The binder covers a strongly basic surface of 50S ribosomal protein L22 from Candidatus Berkelbacteria: two helical stretches and their adjoining loops, with hydrophobic side chains scattered among lysines and arginines. All structures and changes in binding described here are computational predictions, and none has been measured.

Target sequence: MKTINITKRYAKIAPRKIRIVGYEIKYLTIEKAQRKLFLIKKYGARILEKMLSNGINILNEKNLEKNDFVISAIRADQGPALKRHIPRSRGRTSPLKKFQSHITIELSKK

Starting antibody Fv: VH: EVQLVESGGGLIQPGGSLRLSCVVSGFTISNSLMSWIRQAPGKGLEWVSVIADGGNINYADSVKGRFTISRDSSQNTLYLQMNSLRAEDTAVYYCARTLRIFDAWGQGTLVTVSS VL: DIQMTQSPSPLSASVGDRVTITCQASQDIVFDVNWYQQKPGKAPKLLIHDADDLYAGVPSRFSGSGSGTDFTFTISSLQPEDIATYYCQQHLLFRYTFGGGTKVEIK

Modelled complex:
């Protein structure tokens, strides 16, 4: 079975937030997944939309038809966290931890 | 063959606690999304909670803070810890394999909350 | 939360009749409606997913249609074994909602 992987490393989003959107599109065709992602007003949906567009470009380069493929997996692995400090009242600061993800979309032929 | 078998239901007074179990065979629960769905006598279906293969959990607002979903992958068993039970929690509780649909169901276990 | 309003409830029909059940979502869900059959004392059983896709092993007299907010479930020729309660269901962002159910009875 032919499989295409699309990976985005160091995405500025927590893995949990990507996975919640990923469940909406898992096992859908690319066309159905794009229609659902457009509806979803979450930053994770914008990331997955762009990744699917990249996947379509890869399929086109290989002369493969996008309608023959489904989203067989979406994985989100913890990447390095970014540590920052934010101002608080009375001259204090508090640490802020920004999570990152390594995201993989797997497209498999039907 | 996929089988889901619930147990742990019974009669309990308001404010009490129960733990439901769902023993699964025919697939590995840690690779699937699993849910609890309930049905009050003579009423419709109500989703209660879901646990994902990656560990994400969600609850219906009516049970959040009182119920806890969990699993034990070594025993291929799903759990629902129900605390601070109320009369409106009286229902048959089903476990189900989930994603966007519920494609495999157990036969249910009855929980009755009554003084 | 997305509300699913299901009608009619209940519904009486004769064997051989075309039966139609509707489900209306409180917001656009594109195609994301599933239909279940539940017989008394039994767990629900998936019939149709994604508005119009028949689940494996389900008889072809069952069908679904619709998009956006308005969805229809149809039994083309009601059989005695189709006496049951039928539910529509949707999900969005890790939350799930059922319609109120339609009990189908024979006249």
């Amino acid at each position: 079975m032919k499989t295409i992987n699309i990976t985005k490393r160091y995405a500025k989003i927590a893995p949990r937030k990507i996975r919640i959107v990923g469940y909406e599109i898992k096992y859908l065709t690319i066309e159905k997944a794009q229609r659902k992602l457009f509806l979803i007003k979450k930053y994770g949906a914008r990331i997955l939309e762009k990744m699917l567009s990249n996947g379509i470009n890869i399929l086109n380069e290989k002369n493969l038809e996008k309608n023959d493929f489904v989203i067989s997996a979406i994985r989100a692995d913890q990447g390095p966290a970014l540590k920052r400090h934010i101002p608080r009242s009375r001259g204090r600061t508090s640490p802020l931890k920004k999570f990152q993800s390594h995201i993989t979309i797997e497209l498999s032929k039907k | 063959e996929v089988q889901l078998v619930e147990s742990g239901g019974g009669l309990i007074q308001p404010g009490g606690s129960l733990r439901l179990s769902c023993v699964v065979s025919g697939f590995t629960i840690s690779n699937s999304l699993m849910s609890w769905i309930r049905q009050a006598p003579g009423k419709g279906l109500e989703w209660v909670s879901v646990i994902a293969d990656g560990g994400n959990i969600n609850y219906a607002d009516s049970v959040k803070g009182r119920f806890t979903i969990s699993r034990d992958s070594s025993q291929n068993t799903l759990y629902l810890q129900m605390n601070s039970l109320r009369a409106e929690d009286t229902a048959v509780y089903y476990c189900a394999r989930t994603l966007r649909i519920f494609d495999a169901w157990g036969q249910g276990t009855l929980v009755t909350v009554s003084s | 939360d997305i509300q699913m309003t299901q009608s009619p409830s209940p519904l009486s029909a004769s064997v051989g009749d075309r039966v139609t059940i509707t489900c209306q979502a409180s917001q656009d869900i594109v195609f994301d409606v599933n239909w279940y059959q539940q017989k008394p004392g039994k767990a629900p059983k998936l019939l149709i997913h994604d508005a119009d896709d028949l689940y494996a092993g389900v008889p072809s007299r069952f069908s679904g249609s619709g998009s956006g907010t308005d969805f229809t479930f149809t039994i083309s020729s009601l059989q005695p074994e189709d006496i049951a309660t039928y539910y529509c269901q949707q999900h969005l962002l890790f939350r799930y909602t059922f319609g109120g159910g339609t009990k189908v009875e024979i006249k």

Numbering runs sequentially along each chain and follows no antibody scheme. Binder residues carry the prefix VH or VL, and unprefixed residues belong to the target.

At the start, VH L33, VH A52, VH L99 and VL F94 surround Y23. VH N56 lies against R16, and VH R100 hydrogen bonds to the backbone of Y23 and K26. VL F31 rests on L28, K32, R35 and K36, while VL D32 and VL D53 form salt bridges with K36 and K32 respectively. VL H91 and the backbone of VL L93 hydrogen bond to E24. This design is the first reference, and a variant replaces the reference only when predicted to bind better.

## Trial 1: CDR-H3 and L3

Against the reference, VH L99->Y + VH R100->N + VL L92->I is predicted to leave the Fv a much poorer binder. VH N100 makes no stable contact, giving up the arginine's backbone hydrogen bonds and its packing against E24 and L28. VH Y99 leaves Y23 and hydrogen bonds to K26, VL I92 stays marginal, and VL H91 loses E24. Asparagine's short reach is a plausible cause, though it is not tested alone.

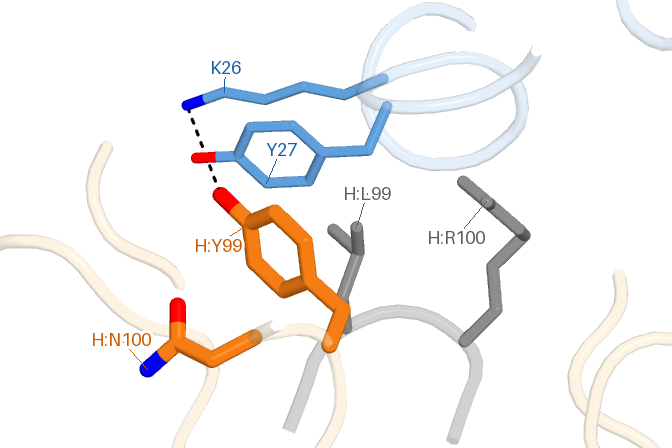
VH R100->N and VH L99->Y near K26 and Y27, with the old binder laid onto the new pose, old side chains gray, new ones orange and target residues blue. Throughout, dashed lines are the polar contacts of just the one model drawn; some don't hold up in repeat predictions, and the text doesn't count them.

## Trial 2: CDR-H2, H3 and L1

VH A52->Y + VH R100->L + VL F31->W is flagged for a large predicted loss of affinity. The variant cannot be placed reliably on the target, so its contacts are unknown. Leucine has no side-chain donors to replace those of VH R100, and both new rings may crowd sites that are already packed.

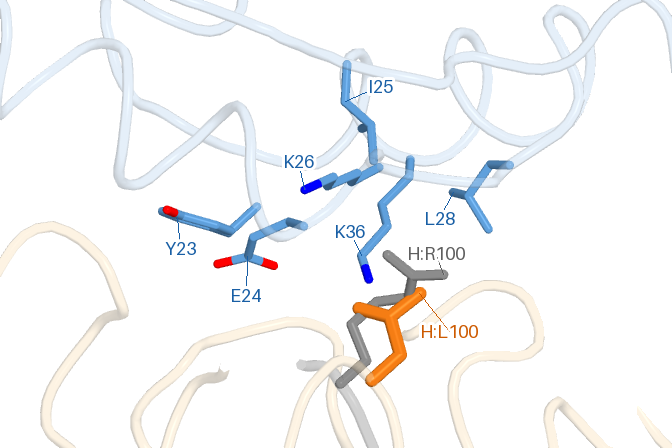
VH R100->L with target Y23, E24, K26 and L28.

## Trial 3: CDR-H2, H3 and L1 revisited

Against the target, the VH A52->V + VH L99->V + VL F31->W form is predicted to perform far worse than the reference. Again no trustworthy complex emerges, even with VH R100 retained. Both valines alter the packing around Y23, and the tryptophan is shared with trial 2, but their effects cannot be separated.

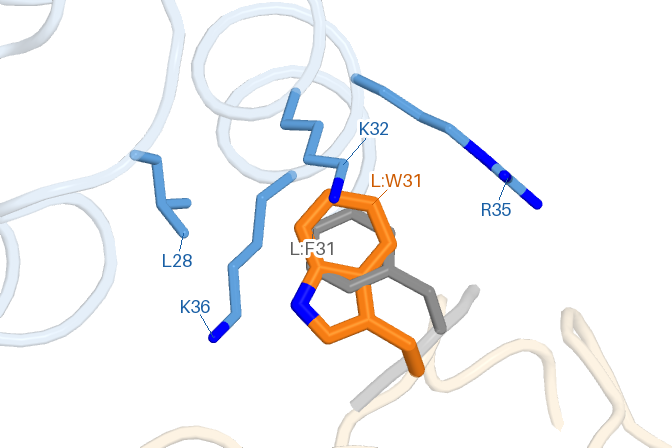
VL F31->W with target L28, K32, R35 and K36.

## Trial 4: CDR-L1 and L2

A note on VL F31->Y + VL D32->L + VL D53->T: it greatly weakens predicted affinity. The substitutions remove the acidic partners of K36 and K32 and add a hydroxyl to the ring that touches both lysines. The modelled binding mode is too uncertain to show which change matters.

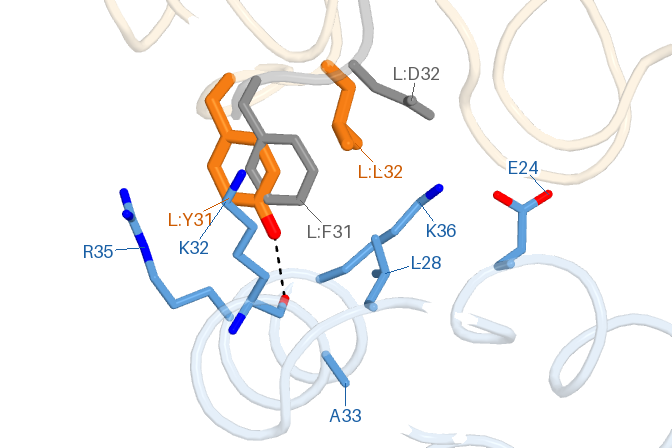
VL F31->Y and VL D32->L with target E24, L28, K32, R35 and K36.

## Trial 5: VH position 103

For the VH D103->N variant, the prediction is that it binds about as well as the reference. Neither side chain holds a contact with the target. Elsewhere, VH G54 gains a backbone hydrogen bond to R19 and CDR-H3 packs further onto Y27, while some packing on R16 and E24 and the VL H91 hydrogen bond disappear. These shifts may cancel, and the substitution is not kept.

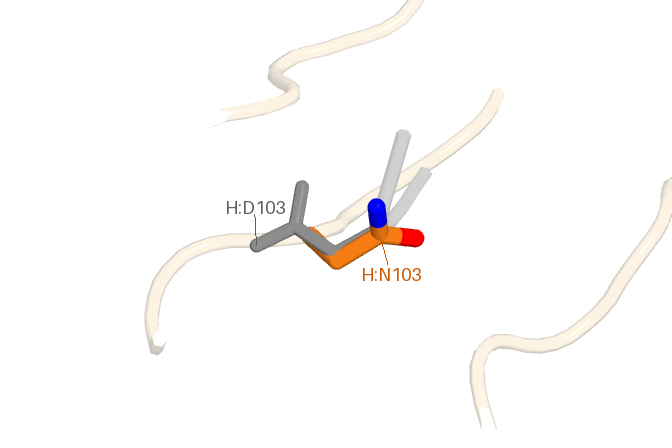
VH D103->N, with no target residue near enough to draw.

## Trial 6: CDR-H2

Compared with the reference, VH A52->T + VH N56->Y + VH I57->S is predicted to give a poorer binder. VH T52 still meets Y23, and VH position 57 stays out of steady contact. VH Y56 lies against R16 and I20 but lacks the asparagine's hydrogen bond to the R16 backbone. VL H91 also loses E24 and VL L93 loses I20, so the ring's added packing seems not to cover the cost.

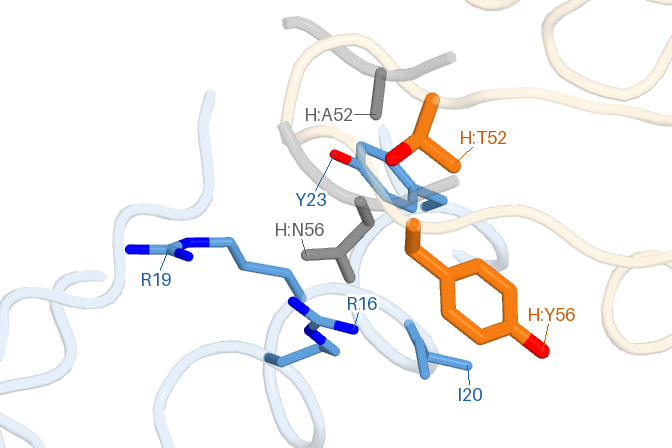
VH N56->Y and VH A52->T with target R16, R19, I20 and Y23.

## Trial 7: CDR-H2, H3 and L3

The flag on VH D53->H + VH R100->A + VL F94->Y is a large computed loss of affinity. No dependable structure results. Alanine cannot reproduce the reach of VH R100, which is a likely liability, but the other two substitutions also change the surroundings of Y23.

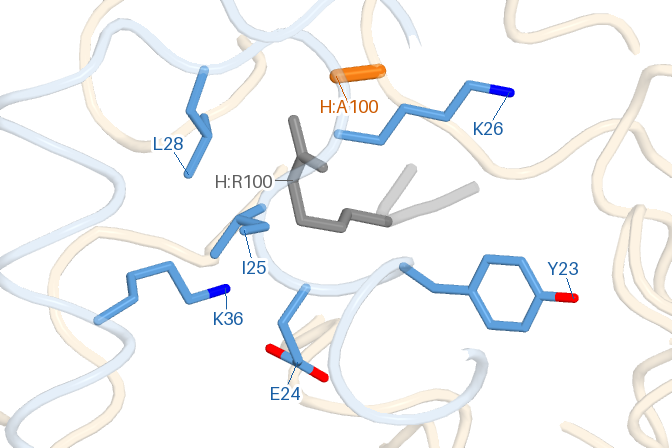
VH R100->A near target Y23, E24, K26 and L28, with the variant laid onto the earlier design's pose.

## Trial 8: VL position 31

The VL F31->D form is expected to perform worse against the target than the reference. The aspartate forms salt bridges with K32 and K36 but gives up the ring's packing across L28, K32, R35 and K36. K32 also exchanges VL D53 for VL D50, and VH N56 loses its hydrogen bond to R16. Lysine and arginine have long hydrocarbon stems, and covering them appears to be worth more here than pairing with their charged tips.

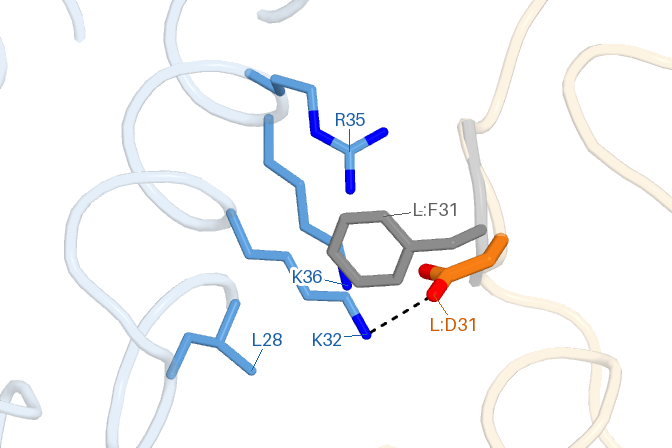
VL F31->D with target L28, K32, R35 and K36.

## Trial 9: Glutamate at VL position 32

As for VL D32->E, it sharply weakens modelled affinity. Both acids pack against K36 and form a salt bridge with it, and both sit close to the like charge of E24. The only contact lost is between VL L93 and I20, which hardly explains so large a drop. The longer acid may aggravate repulsion from E24.

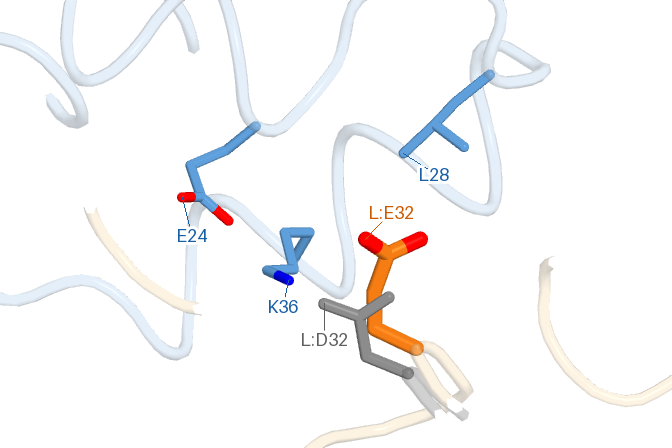
VL D32->E with target E24, L28 and K36.

## Trial 10: Serine at VL position 32

With the VL D32->S variant, the upshot is better predicted binding. Serine replaces the salt bridge to K36 with a hydrogen bond and removes the negative charge beside E24. VH R100 also no longer sits near the like charge of K36. The likely lesson is that a salt bridge can cost more than it returns when a target acid lies next door. This variant becomes the reference.

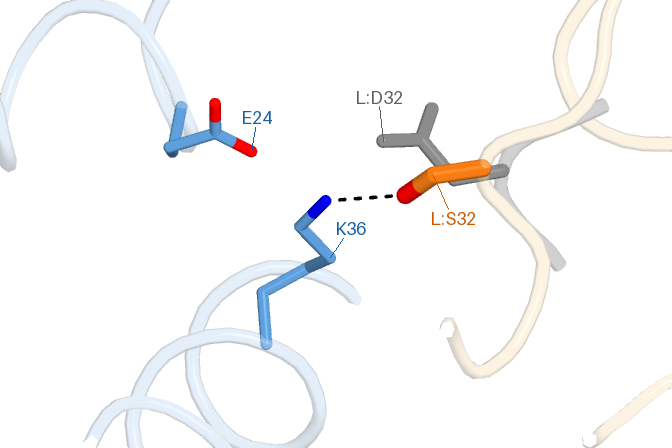
VL D32->S with target E24 and K36.

## Trial 11: VL position 94

Against the new reference, VL F94->M is predicted to make the Fv a better binder. Both side chains rest on I20 and Y23, but with methionine present, VH D53 and the backbone of VH G54 gain hydrogen bonds to Y23. A flexible chain may let that tyrosine settle against CDR-H2 more easily than a rigid ring does. The substitution is carried forward with VL S32.

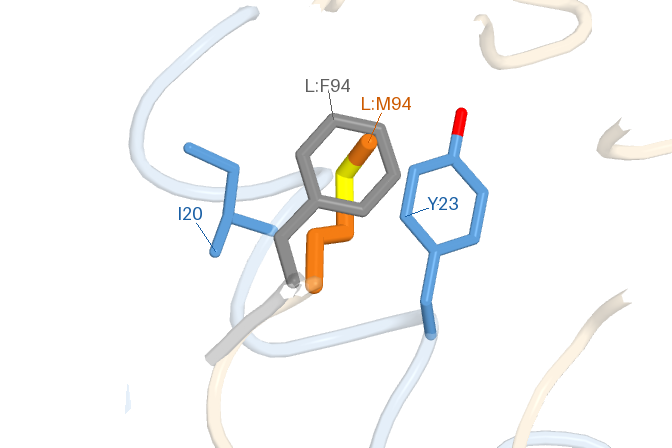
VL F94->M with target I20 and Y23.

## Trial 12: CDR-H2, L1 and L3

VH A52->P + VL S32->D + VL M94->F is flagged for a steep loss of predicted affinity. It reverses both accepted substitutions and restores the like-charge pairs at E24 and K36. VH P52 loses Y23, VH G54 loses its hydrogen bond, and VH N56 leaves R16, suggesting that proline distorts the loop. A new salt bridge from VL D52 to K32 is among the gains that fail to compensate.

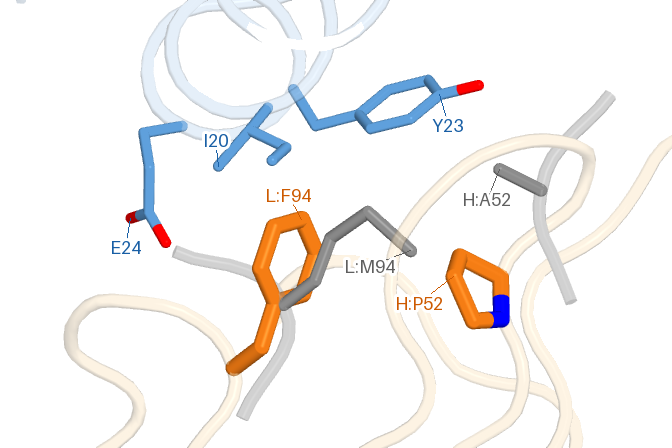
VL M94->F and VH A52->P with target I20, Y23 and E24.

## Trial 13: VL position 92

Against the target, the VL L92->Y form is computed to perform worse than the reference. Leucine only grazes E24 and I40, and tyrosine merely adds a glancing contact with K41. VL S32 and VL D50 gain polar contacts, but CDR-L1 loses packing on R35 and L39, VH G54 loses its bond to Y23, and VH R100 is again near K36. The larger ring seems to disturb its neighbours without finding a site of its own.

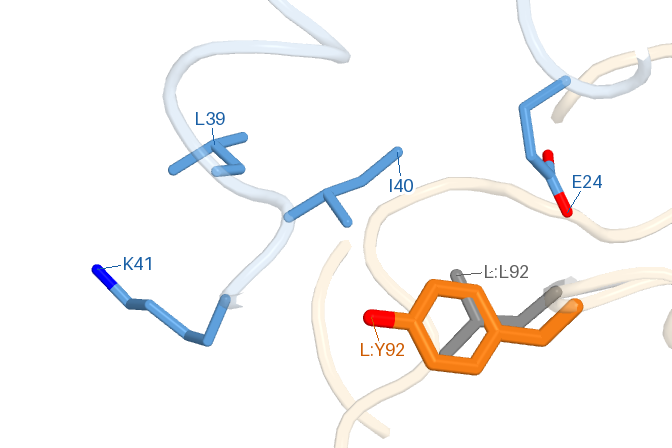
VL L92->Y with target E24, L39, I40 and K41.

## Trial 14: The three VH loops

A note on VH I29->V + VH N56->E + VH I101->Y: it improves predicted affinity. VH E56 keeps the packing on R16 and I20, extends it to R19 and Y23, and trades the hydrogen bond to the R16 backbone for a salt bridge with R19 and a hydrogen bond to Y23. Meanwhile Y23 loses its hydrogen bonds from VH D53 and VH R100 and its packing with VH L99.

VH positions 29 and 101 make no lasting contact before or after, so the glutamate is the most visible explanation, although no variant isolates it. All three substitutions enter the reference.

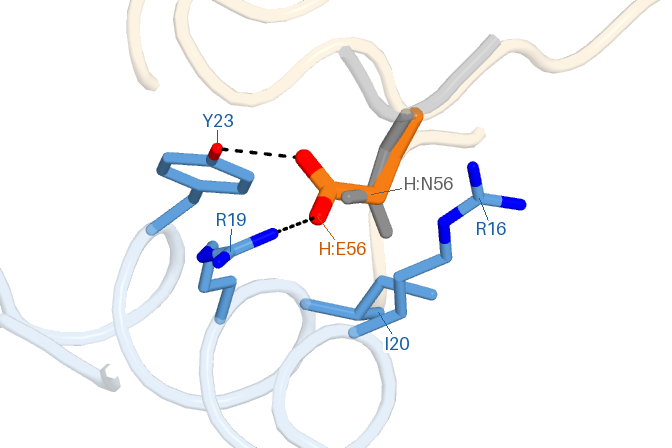
VH N56->E with target R16, R19, I20 and Y23.

## Trial 15: CDR-H2 and L2

For the VH A52->L + VH D53->L + VL D52->Y variant, the prediction is weaker binding. Both leucines contact Y23 and CDR-H3 gains contacts, while VL position 52 still only brushes K32. However, VH G54 loses its hydrogen bond and VH E56 loses packing on R19 and I20. Added bulk may push that part of CDR-H2 out of position.

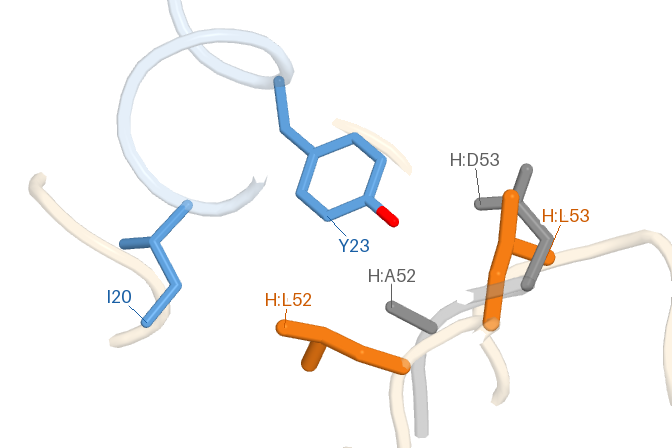
VH A52->L and VH D53->L with target I20 and Y23.

## Trial 16: CDR-H3, L1 and L2

Relative to the reference, VH R100->Y + VL I29->L + VL D52->P is predicted to yield a poorer binder. Tyrosine preserves the arginine's packing on E24 and L28 and its hydrogen bond to the K26 backbone. The two VL positions lose only faint contacts, and VH gains some elsewhere, so the contacts do not explain the decline.

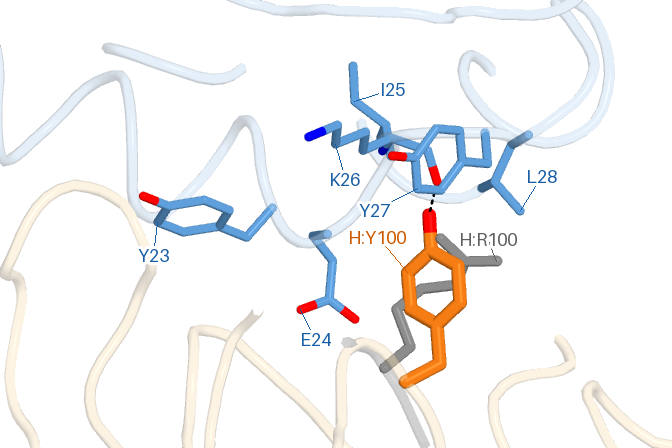
VH R100->Y with target Y23, E24, K26, Y27 and L28.

## Trial 17: VH position 56 with CDR-L1 and L3

The flag on VH E56->F + VL D28->Y + VL H91->Y is a predicted loss of affinity. VH F56 still covers R16 and I20 but cannot form the salt bridge to R19 or the hydrogen bond to Y23. VL Y91 touches E24 without the histidine's hydrogen bond, and VL Y28 scarcely reaches L39, on which the aspartate rested. The lost polar pairings probably outweigh the contacts gained by VH D53 and VH L99.

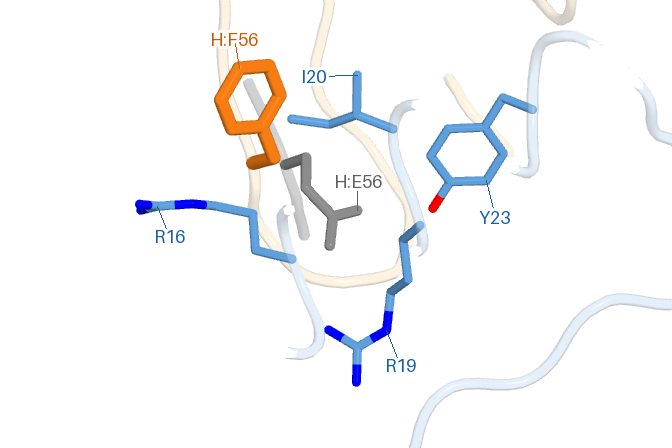
VH E56->F with target R16, R19, I20 and Y23.

## Trial 18: Threonine at VL position 32

The VL S32->T form is predicted to perform on a par with the reference. Threonine keeps the hydrogen bond to K36 and is likewise uncharged, so its extra methyl group appears to be tolerated. VH D53 and VH R100 gain hydrogen bonds, while VH E56 loses packing on Y23. Serine is retained.

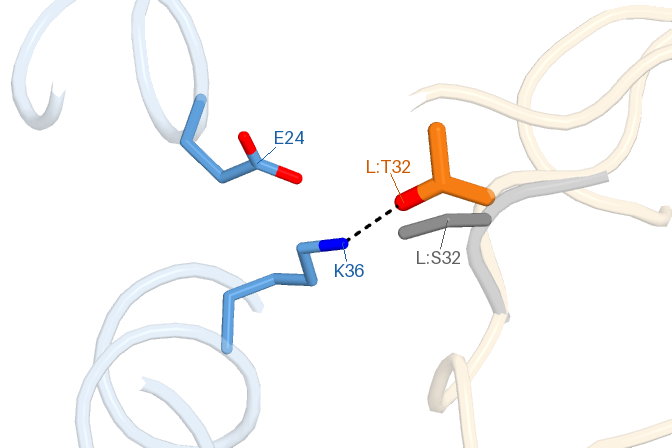
VL S32->T with target E24 and K36.

## The resulting design

The best design is the one from trial 14, which carries VH I29->V + VH N56->E + VH I101->Y + VL D32->S + VL F94->M. It is predicted to bind far better than the starting Fv, and its interface is modelled with confidence.

Final sequence: VH: EVQLVESGGGLIQPGGSLRLSCVVSGFTVSNSLMSWIRQAPGKGLEWVSVIADGGEINYADSVKGRFTISRDSSQNTLYLQMNSLRAEDTAVYYCARTLRYFDAWGQGTLVTVSS VL: DIQMTQSPSPLSASVGDRVTITCQASQDIVFSVNWYQQKPGKAPKLLIHDADDLYAGVPSRFSGSGSGTDFTFTISSLQPEDIATYYCQQHLLMRYTFGGGTKVEIK

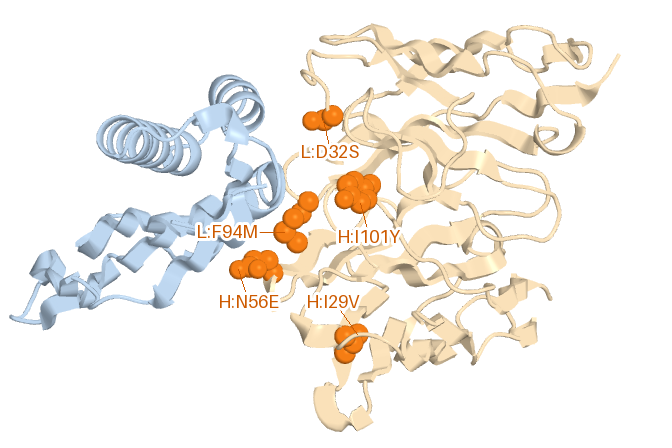
The whole final complex, with the target pale blue, the binder pale orange and side chains that differ from the start shown as orange spheres.

## What this target wants

Around I20 and Y23, the predictions favor compact or flexible nonpolar packing, supplied by VH L33, VH A52 and VL M94, with methionine preferred to phenylalanine. Every variant replacing VH A52 fares worse, though always alongside other substitutions. The favored design also has glutamate at VH position 56, within reach of R19 and Y23, whereas both combinations with a ring there lose ground.

In the middle of the site, the predictions support keeping a long hydrogen-bond donor, VH R100, against the K26 backbone, although it too is never replaced alone. VL H91 and the backbone of VL L93 hold E24, and the VL L93 side chain covers I20, V21, I40 and K42.

On the helix bearing K32 and K36, they favor the hydrophobic ring of VL F31 and a small neutral hydroxyl, serine or threonine, at VL position 32. VL D53 pairs with K32, while VL D28 and VL V30 cover L39.

The predictions argue against extra bulk at VH position 52, tyrosine at VL position 92, and adding acids simply because the target is basic. An acid appears to suit this surface only where it neither displaces good packing nor sits beside E24.